Our target is the protein with UniProt accession P56860.

Here is its sequence: MMTAEVRTPEQGGGPLTTEPRAPRSAPGHADASAPAFGPETDPRDIIRWALAAHPDLLMPSAFNLNGVVLLDLAAQAGYRGEVVFVDTGYHFPETLATRDRLESRYPELTFVTLNAGASPDDGQTPPDLYASDPDACCAARKVDPLQRYLKEQGPSALLNARSRDQASTRADIPFVEEGGARRRVNPLAHWTREQLEAYAAEHDLPVNPLYFDGFLSIGCWPCTRAVKPGEDARAGRWAGKGKTECGLWQGENKL

And here is our starting antibody Fv: VH: QVQLVQSGAEVKKPGASVKLSCKASGYTFTFYHINWVRQAPGKGLEWIARIHPWGGSTYYNEKFKGRATLTADKSTSTAYMQLSSLRSEDTAVYFCARDRYSYGMDVWGQGTTVTVSS VL: DIVMTQSPSSLSASVGDRVTITCKASQDIRNYVAWYQQKPGKAPKALIYAASSLQSGVPDRFTGSGSGTDFTLTISSLQPEDFADYFCQQYNSEPYTFGGGTKVEIK

Predicted complex (target, then binder):
């Protein structure tokens, strides 16, 4: 346990913040209509609007390039809330190291790690479920823990790092998605990968080193490979399994 | 196949400057930090600074701030360290080494001996 | 700056001995510790990263352990080529810092 003066680097996601927090009474929201945002809109202006409209805003993150850039922009824009990461038990060590570096860099944020179970061997999930039924594995180890946390916390909006340039399945993402349990805000919707890289390089952001090995979309190690030249950025996700998106953005589980 | 090849030995007088080079090959230069570490005769290892050639960002040990300057040339895959206002206690072997957080400094250059004497 | 206190500063040992070298960090550095071997006139050679992960090509008689503030490098059965200097290093945060070193000498 760290001393009282220590910023909580591992526990910027916090010793007590790796667990779901007790629900808070949310203030009434001013549910203002989103301004007309355009391709030139500074993402920080979108984030500032989202903060004013949604004081209970939460940021889920897997700490890919988009997520790291969003985190920095949000911190600049005055975000002081939670950064929520699901530890599936199958993350690359490089992903966990990226989380640790980000915790140290942004002591003003609260990093929350949700555990999918005590370990991948939880007695309820077959050890190789990721190979035989990746949808069921993703549901059990990623989607369900996050959905329980979001239901418990009840945020009126999420701050997401998705951009149109990431994949064909994301080509039409708006800045603000209405519907579902909560509003979803995508400040980086119109940024290209080149813009994201330039930003991360300029600001010396902690980028997952696997990104430099061609892992353009990084998930769990059993379901992630480097992409080949000319491939879609998400082509390395669930290669050969017929799955292209995590359940977080699909069907009844859509955030 | 991954190599860091450093420039040759230098003999300098106090007050002079030295510029050392570290040429990378066998990997993509911009994907790794380059660290500079020195070792005085019979002494341990002392970290000076690092550069990330991707964006050119640097971080200096306070002990060397104002005297050490790191640069990188992406077109030649070469990192440089200039050390100014040399003193006799700067006599050391200077190493470059690459890293990227998760793996420590996995590849080191052969070292460059800098001797500072009047 | 994070201080890495390495001990002992030197030791004498025979081939076949078990050798233990320790490093203590002045604050929690998680598992971001590397260990290096250095022979006279040569550059350091990476042995261990992330406290306990073996670098490629390093014999498994080298074992790293520990987390938080206390770290150990163990050589389970010392070989003639293992007589060298050894250094720990933290890379949890810049500035990176090294331990003072341990010289392992023939008894």
């Amino acid at each position: 346990m760290m001393t009282a003066e220590v910023r909580t680097p591992e526990q910027g996601g916090g010793p007590l913040t790796t667990e779901p927090r007790a629900p808070r009474s949310a203030p009434g929201h001013a549910d203002a209509s989103a301004p007309a945002f355009g391709p030139e809109t500074d993402p920080r202006d979108i984030i500032r609007w989202a903060l004013a409209a949604h004081p209970d805003l939460l940021m889920p993150s897997a700490f890919n390039l988009n997520g790291v850039v969003l985190l920095d922009l949000a911190a600049q824009a005055g975000y002081r809330g939670e950064v929520v990461f699901v530890d599936t038990g199958y993350h690359f060590p490089e992903t966990l190291a990226t989380r640790d570096r980000l915790e140290s860099r942004y002591p003003e944020l609260t990093f929350v790690t949700l555990n999918a179970g005590a370990s991948p061997d939880d007695g309820q999930t077959p050890p190789d479920l990721y190979a035989s039924d990746p949808d069921a594995c993703c549901a059990a180890r990623k989607v369900d823990p996050l959905q329980r946390y979001l239901k418990e916390q009840g945020p009126s909006a999420l701050l997401n790092a998705r951009s149109r340039d990431q994949a064909s399945t994301r080509a039409d993402i708006p800045f603000v998605e209405e519907g579902g349990a909560r509003r979803r805000v995508n400040p980086l919707a119109h940024w290209t990968r080149e813009q994201l890289e330039a930003y991360a390089a300029e600001h010396d952001l902690p980028v997952n080193p696997l990104y430099f090995d061609g892992f353009l979309s990084i998930g769990c190690w059993p379901c992630t490979r480097a992409v080949k030249p000319g491939e879609d950025a998400r082509a390395g996700r669930w290669a050969g399994k017929g799955k292209t998106e995590c359940g977080l953005w699909q069907g009844e589980n859509k955030l | 196949q991954v190599q860091l090849v450093q420039s040759g030995a230098e003999v300098k007088k106090p007050g002079a400057s030295v510029k050392l080079s570290c040429k990378a090959s066998g990997y993509t230069f911009t994907f790794y930090h380059i660290n500079w570490v020195r070792q005085a005769p019979g002494k341990g290892l002392e970290w000076i600074a690092r550069i990330h050639p991707w964006g050119g960002s640097t971080y200096y040990n306070e002990k060397f701030k104002g005297r050490a300057t790191l640069t990188a040339d992406k077109s030649t895959s070469t990192a440089y360290m200039q050390l100014s206002s040399l003193r006799s206690e700067d006599t050391a072997v200077y190493f470059c080494a690459r890293d990227r957080y998760s793996y420590g400094m996995d590849v080191w250059g052969q070292g460059t001996t800098v001797t500072v004497s009047s | 700056d994070i201080v890495m206190t390495q001990s002992p500063s030197s030791l004498s040992a025979s081939v076949g001995d078990r050798v233990t070298i320790t490093c203590k960090a002045s604050q929690d550095i998680r598992n971001y510790v590397a260990w290096y071997q250095q022979k006279p006139g040569k550059a350091p050679k990476a042995l261990i990263y992330a406290a306990s992960s073996l670098q490629s090509g390093v014999p498994d008689r080298f074992t790293g352990s520990g987390s938080g503030t206390d770290f150990t490098l163990t050589i389970s059965s010392l070989q003639p080529e293992d007589f060298a200097d050894y250094f720990c290093q933290q890379y949890n945060s810049e500035p990176y810092t090294f331990g003072g070193g341990t010289k392992v000498e023939i008894k």

Nobody has measured binding here: every structure and outcome is a computed prediction.

## Variant 1: Moving charges

We begin with H:Arg100→Met, L:Tyr32→Arg and L:Asn92→Asp (H: and L: mark the heavy and light chains, each numbered sequentially; target residues have no prefix). H:Arg100 forms a salt bridge with Asp213, rests on Pro209 and hydrogen-bonds to its backbone. L:Tyr32 lies against Ala97 and hydrogen-bonds to Asp100, while L:Asn92 grazes Arg101.

Predicted binding strength is far lower than for the template, our best design so far. No reliable pose emerges. Losing two well-connected side chains probably hurts, but we cannot separate the changes.

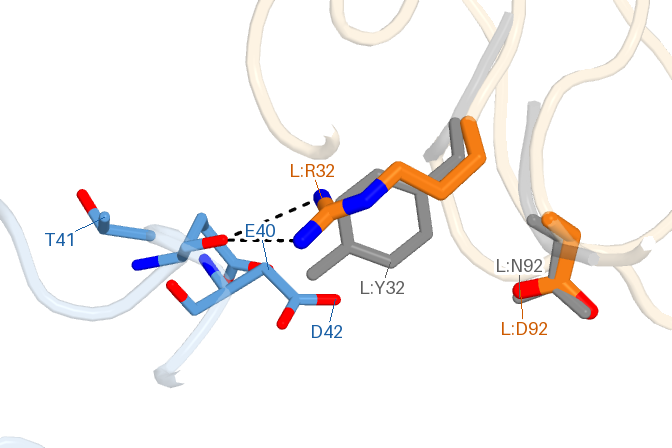
L:Tyr32→Arg and L:Asn92→Asp, old binder overlaid on the new pose, with old side chains gray, new ones orange, and target Glu40, Thr41 and Asp42 blue. Throughout, dashed lines are the polar contacts of just the one model drawn; some don't hold up in repeat predictions, and the text doesn't count them.

## Variant 2: Three loops

Next come H:Phe31→Val, H:Tyr101→Met and L:Arg30→His. The two rings touch Phe212 and Arg101 respectively, and L:Arg30 pairs with Asp100 and Glu103.

This variant's modelled grip is far looser than before, and its placement is uncertain. It may miss the aromatic surfaces, the salt bridges that a mostly neutral histidine would struggle to keep, or both.

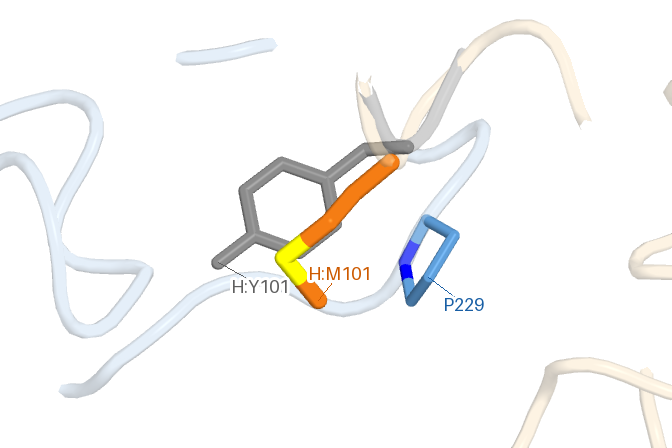
H:Tyr101→Met with target Pro229, old binder overlaid on the new pose.

## Variant 3: Heavy positions 31, 52 and 101

Now consider H:Phe31→Tyr, H:His52→Asn and H:Tyr101→Trp. H:Phe31 meets Phe212, H:His52 only brushes Asp204 and Phe212, and H:Tyr101 leans on Arg101.

Against the target, this form is predicted to perform far better, and it becomes the template. H:Tyr31 keeps Phe212, H:Asn52 hydrogen-bonds to Asp204, and H:Trp101 spans Arg101 and Pro206. Asp204 also trades a hydrogen bond from H:Ser57 for one from H:His33, while H:Arg100 reaches Phe212 and L:Arg30 bonds to Ser104. Better-placed donors and a broader ring plausibly help, though no single change can claim the credit.

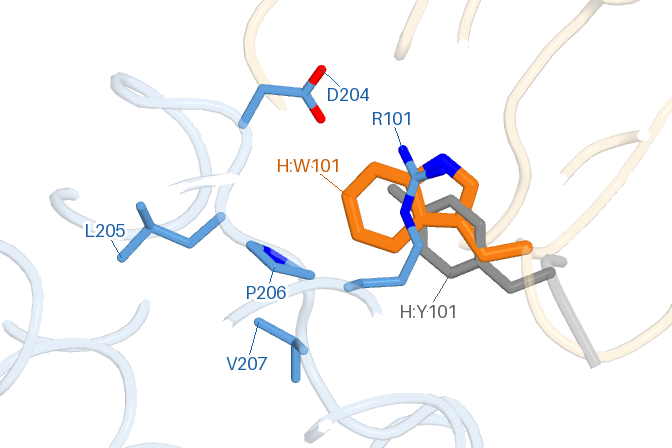
H:Tyr101→Trp with target Arg101 and Asp204 through Val207.

## Variant 4: Heavy positions 31, 55 and 101

We combine H:Tyr31→Phe, H:Gly55→Asn and H:Trp101→Tyr. The template's tyrosine touches Phe212, its glycine skims Ala201, and its tryptophan covers Arg101 and Pro206.

Computed binding strength is far lower than for the template, with no dependable pose. The starting design docks with both of these replacement rings, so suspicion falls on losing glycine's flexibility, but that change is not tested alone.

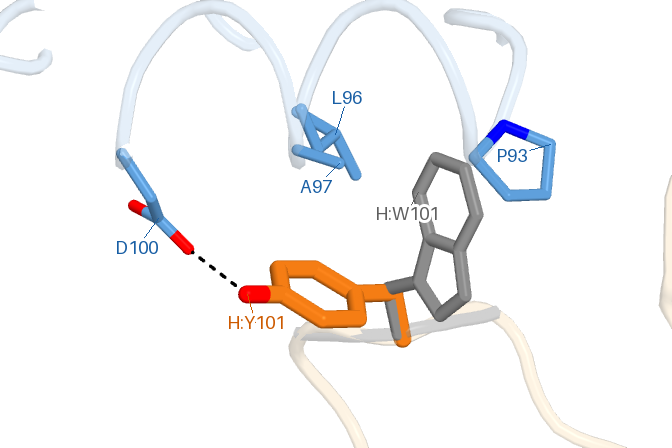
H:Trp101→Tyr with target Pro93, Leu96, Ala97 and Asp100, old binder overlaid on the new pose.

## Variant 5: Valine at heavy 54

Here is a single change, H:Trp54→Val. The tryptophan spreads across Glu197, Ala200, Ala201, Val207 and Phe212.

The expected grip is looser than before. Of those partners, valine keeps only Ala201. It seems too small for this largely nonpolar patch, and new hydrogen bonds from L:Tyr91 and L:Tyr96 to Arg101 do not compensate.

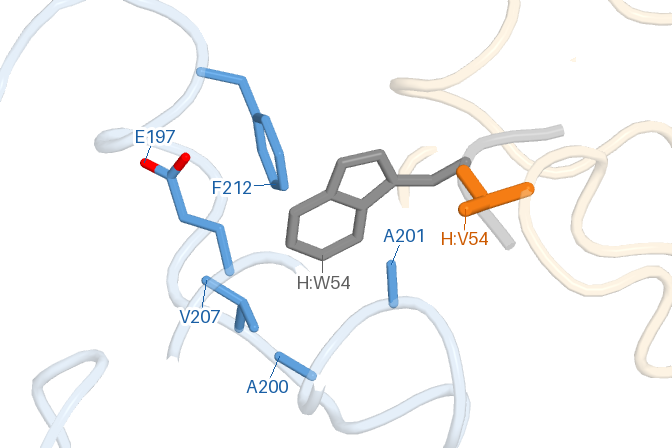
H:Trp54→Val with target Glu197, Ala200, Ala201, Val207 and Phe212.

## Variant 6: Heavy positions 31, 100 and 101

Take H:Tyr31→Phe, H:Arg100→Leu and H:Trp101→Tyr. H:Tyr31 contacts Phe212; H:Arg100 holds Pro209, Phe212 and Asp213; and H:Trp101 meets Arg101 and Pro206.

In the prediction, this form performs far worse than the template and finds no convincing placement. Leucine can supply neither arginine's charge nor its side-chain hydrogen bonds. That is a likely cost, although the ring changes may contribute.

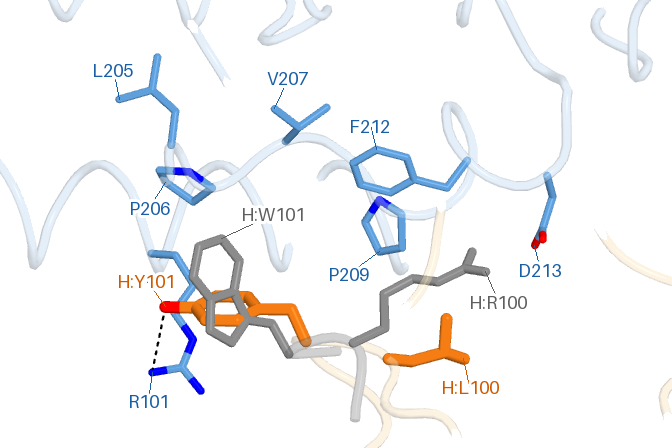
H:Trp101→Tyr and H:Arg100→Leu with target residues including Arg101, Pro206, Pro209, Phe212 and Asp213.

## Variant 7: Tryptophan at heavy 33

Let's turn to H:His33→Trp, replacing a histidine that hydrogen-bonds to Asp204.

Modelled binding strength seems level with the template, which we keep. Tryptophan gives up that bond and settles against Arg101, while a few contacts elsewhere lapse. Perhaps the gains and losses cancel.

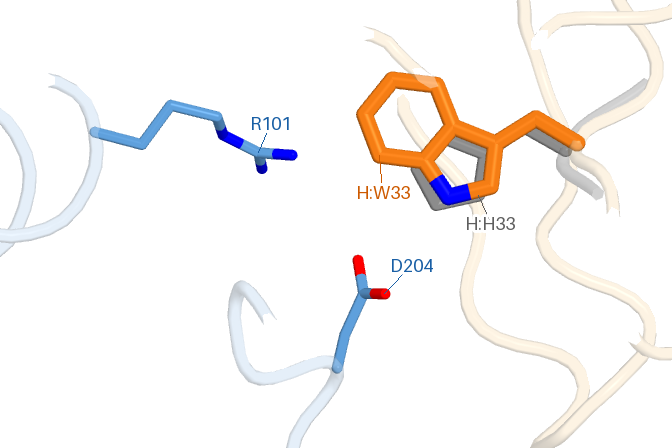
H:His33→Trp with target Arg101 and Asp204.

## Variant 8: Lysine at heavy 33

What about H:His33→Lys, which swaps the same partner of Asp204 for a flexible, positive side chain?

The predicted grip is far looser than before. With no trustworthy pose, contacts cannot tell us why. Possibly another positive charge is unwelcome with Arg101 nearby and H:Arg50 already paired with Asp204.

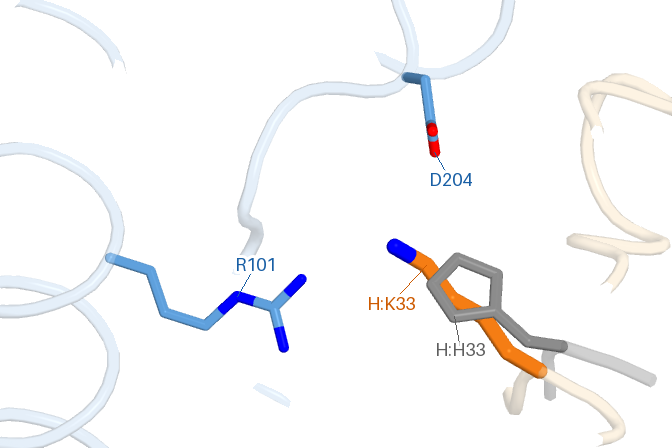
H:His33→Lys with target Arg101 and Asp204.

## Variant 9: Tyrosine at heavy 33

With H:His33→Tyr, the histidine bonded to Asp204 gives way to a ring bearing a hydroxyl.

Against the target, this form is expected to perform better, so it becomes our template. Tyrosine also hydrogen-bonds to Asp204. It may fit the space more comfortably, but the contacts alone don't explain the gain.

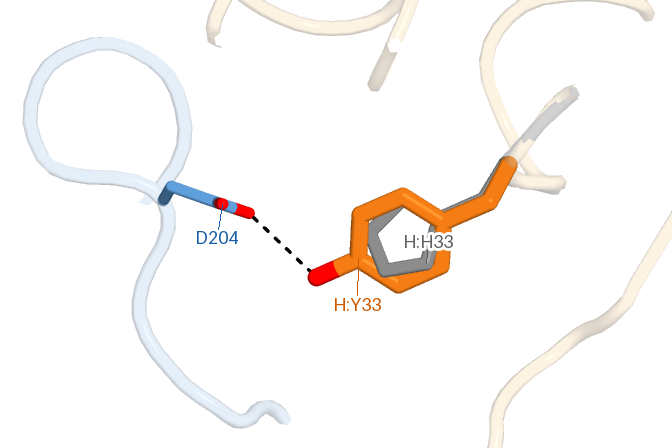
H:His33→Tyr with target Asp204.

## Variant 10: Glutamine at heavy 33

Now H:Tyr33→Gln puts a flexible amide in place of that ring and its hydroxyl link to Asp204.

Computed binding strength seems level with the template, and tyrosine stays. Glutamine makes no lasting target contact. H:Trp101 shifts from Ala97, which it touches in this template, toward Leu205 and Val207, perhaps compensating. Apparently a hydrogen bond from this position is dispensable.

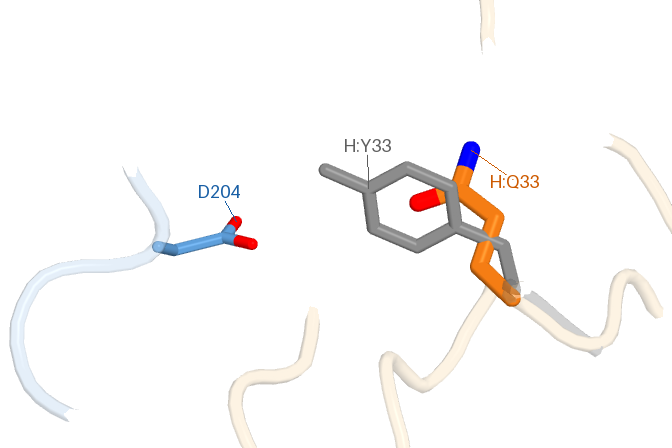
H:Tyr33→Gln with target Asp204.

## Variant 11: Histidine at heavy 102

We move to H:Ser102→His in the third heavy-chain binding loop. The serine scarcely reaches Glu94, Ala97 and Pro209.

The modelled grip is about as tight as before, so the template stands. Histidine lies against Pro93, Glu94 and Ala97 on a target helix. Burying its polar ring may cost as much as the packing earns.

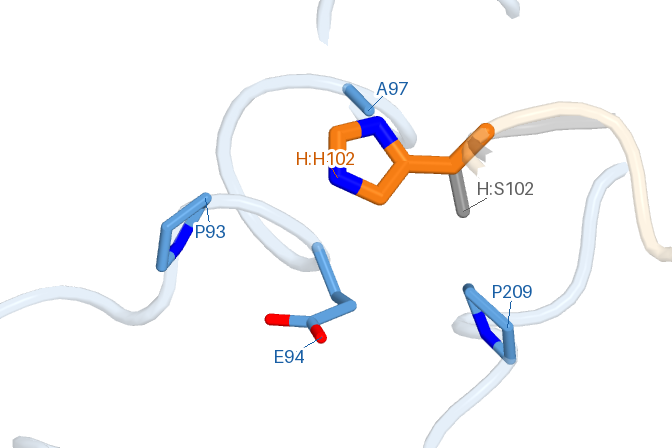
H:Ser102→His with target Pro93, Glu94, Ala97 and Pro209.

## Variant 12: Tryptophan at heavy 102

H:Ser102→Trp replaces the same lightly engaged serine with the largest side chain.

This form is predicted to perform on a par with the template, and we leave it aside. It too covers Pro93, Glu94 and Ala97, but H:Tyr103 loses Pro209 and L:Arg30 loses Ser104. Accommodating the bulk may offset any benefit.

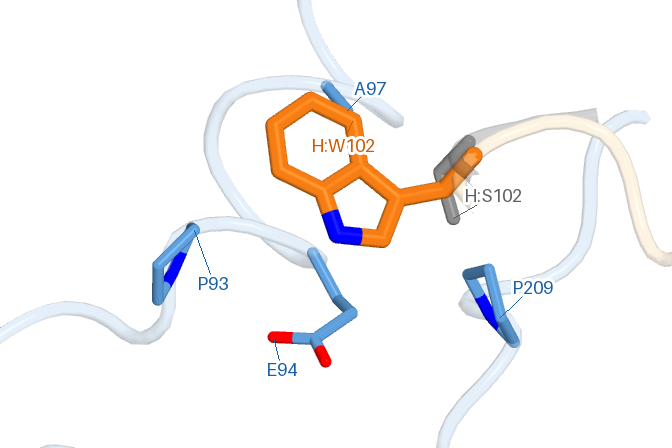
H:Ser102→Trp with target Pro93, Glu94, Ala97 and Pro209.

## Variant 13: Tyrosine at heavy 102

Consider H:Ser102→Tyr, again where serine just brushes Glu94, Ala97 and Pro209.

Predicted binding strength is slightly higher, and we carry this variant forward as the template. Tyrosine touches the same three residues as histidine and tryptophan do, so those contacts don't account for its small edge.

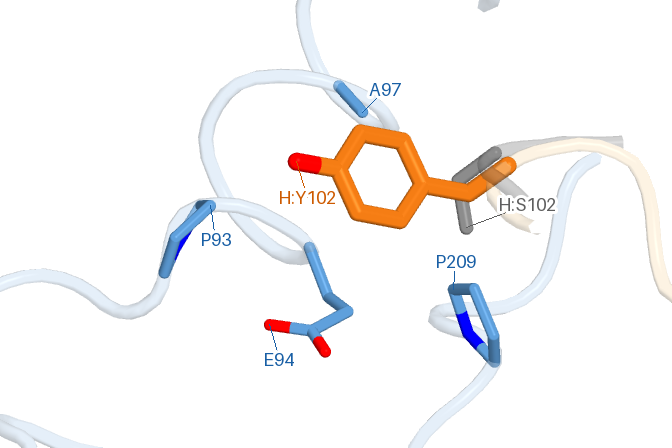
H:Ser102→Tyr with target Pro93, Glu94, Ala97 and Pro209.

## Variant 14: Heavy positions 31 and 101

We pair H:Tyr31→Trp with H:Trp101→Glu. H:Tyr31 sits against Phe212, and H:Trp101 against Ala97 and Arg101.

The expected grip is looser than before. H:Trp31 keeps Phe212, and both H:Glu101 and L:Glu94 form salt bridges with Arg101. However, Arg101 now lies near the like-charged H:Arg50 and loses a hydrogen bond that H:Tyr33 makes in the template. Charge pairing may be a poor substitute for aromatic packing here, though either change could be responsible.

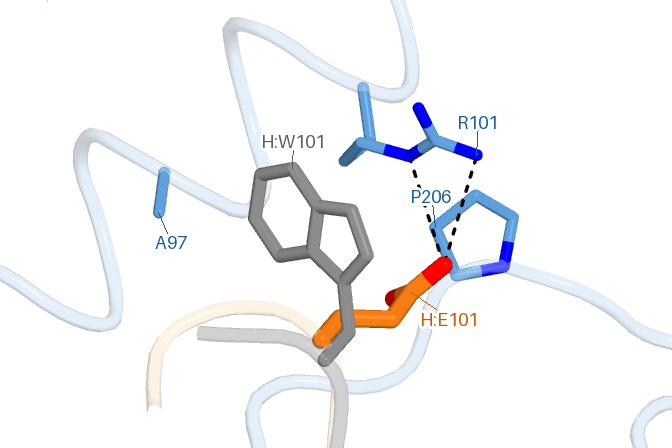
H:Trp101→Glu with target Ala97, Arg101 and Pro206.

## What the predictions favor

Our best design is variant 13, predicted to bind far better than the start. It carries H:Phe31→Tyr, H:His33→Tyr, H:His52→Asn, H:Tyr101→Trp and H:Ser102→Tyr.

Here is its sequence: VH: QVQLVQSGAEVKKPGASVKLSCKASGYTFTYYYINWVRQAPGKGLEWIARINPWGGSTYYNEKFKGRATLTADKSTSTAYMQLSSLRSEDTAVYFCARDRWYYGMDVWGQGTTVTVSS VL: DIVMTQSPSSLSASVGDRVTITCKASQDIRNYVAWYQQKPGKAPKALIYAASSLQSGVPDRFTGSGSGTDFTLTISSLQPEDFADYFCQQYNSEPYTFGGGTKVEIK

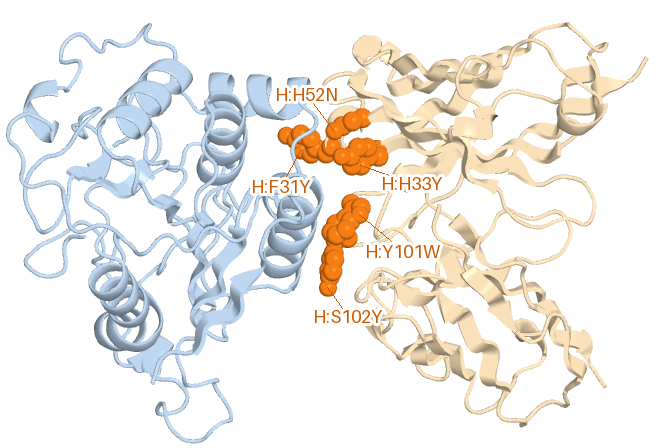
The whole final complex, target pale blue and binder pale orange, with side chains that differ from the start as orange spheres.

So what does this target want? The predictions favor broad aromatic surfaces: H:Trp54 on the patch around Ala200 and Val207, H:Trp101 on Ala97 and Arg101, and H:Tyr31 on Phe212, though only H:Trp54 is tested alone. H:Tyr103 meets Glu94 and Pro209, and H:Tyr102 adds a little beside it.

They also favor partners for the target's acids: H:Arg100 for Asp213, L:Arg30 for Asp100 and Glu103, and L:Tyr32 for Asp100. Around Asp204 sit H:Arg50 and the neutral donors H:Asn52 and H:Tyr33, although glutamine does about as well as that tyrosine.

They argue against shrinking H:Trp54 or putting lysine at heavy position 33. Less directly, since the changes come in groups, they caution against replacing H:Gly55, H:Arg100, H:Trp101, L:Arg30 or L:Tyr32, even when a new salt bridge is on offer.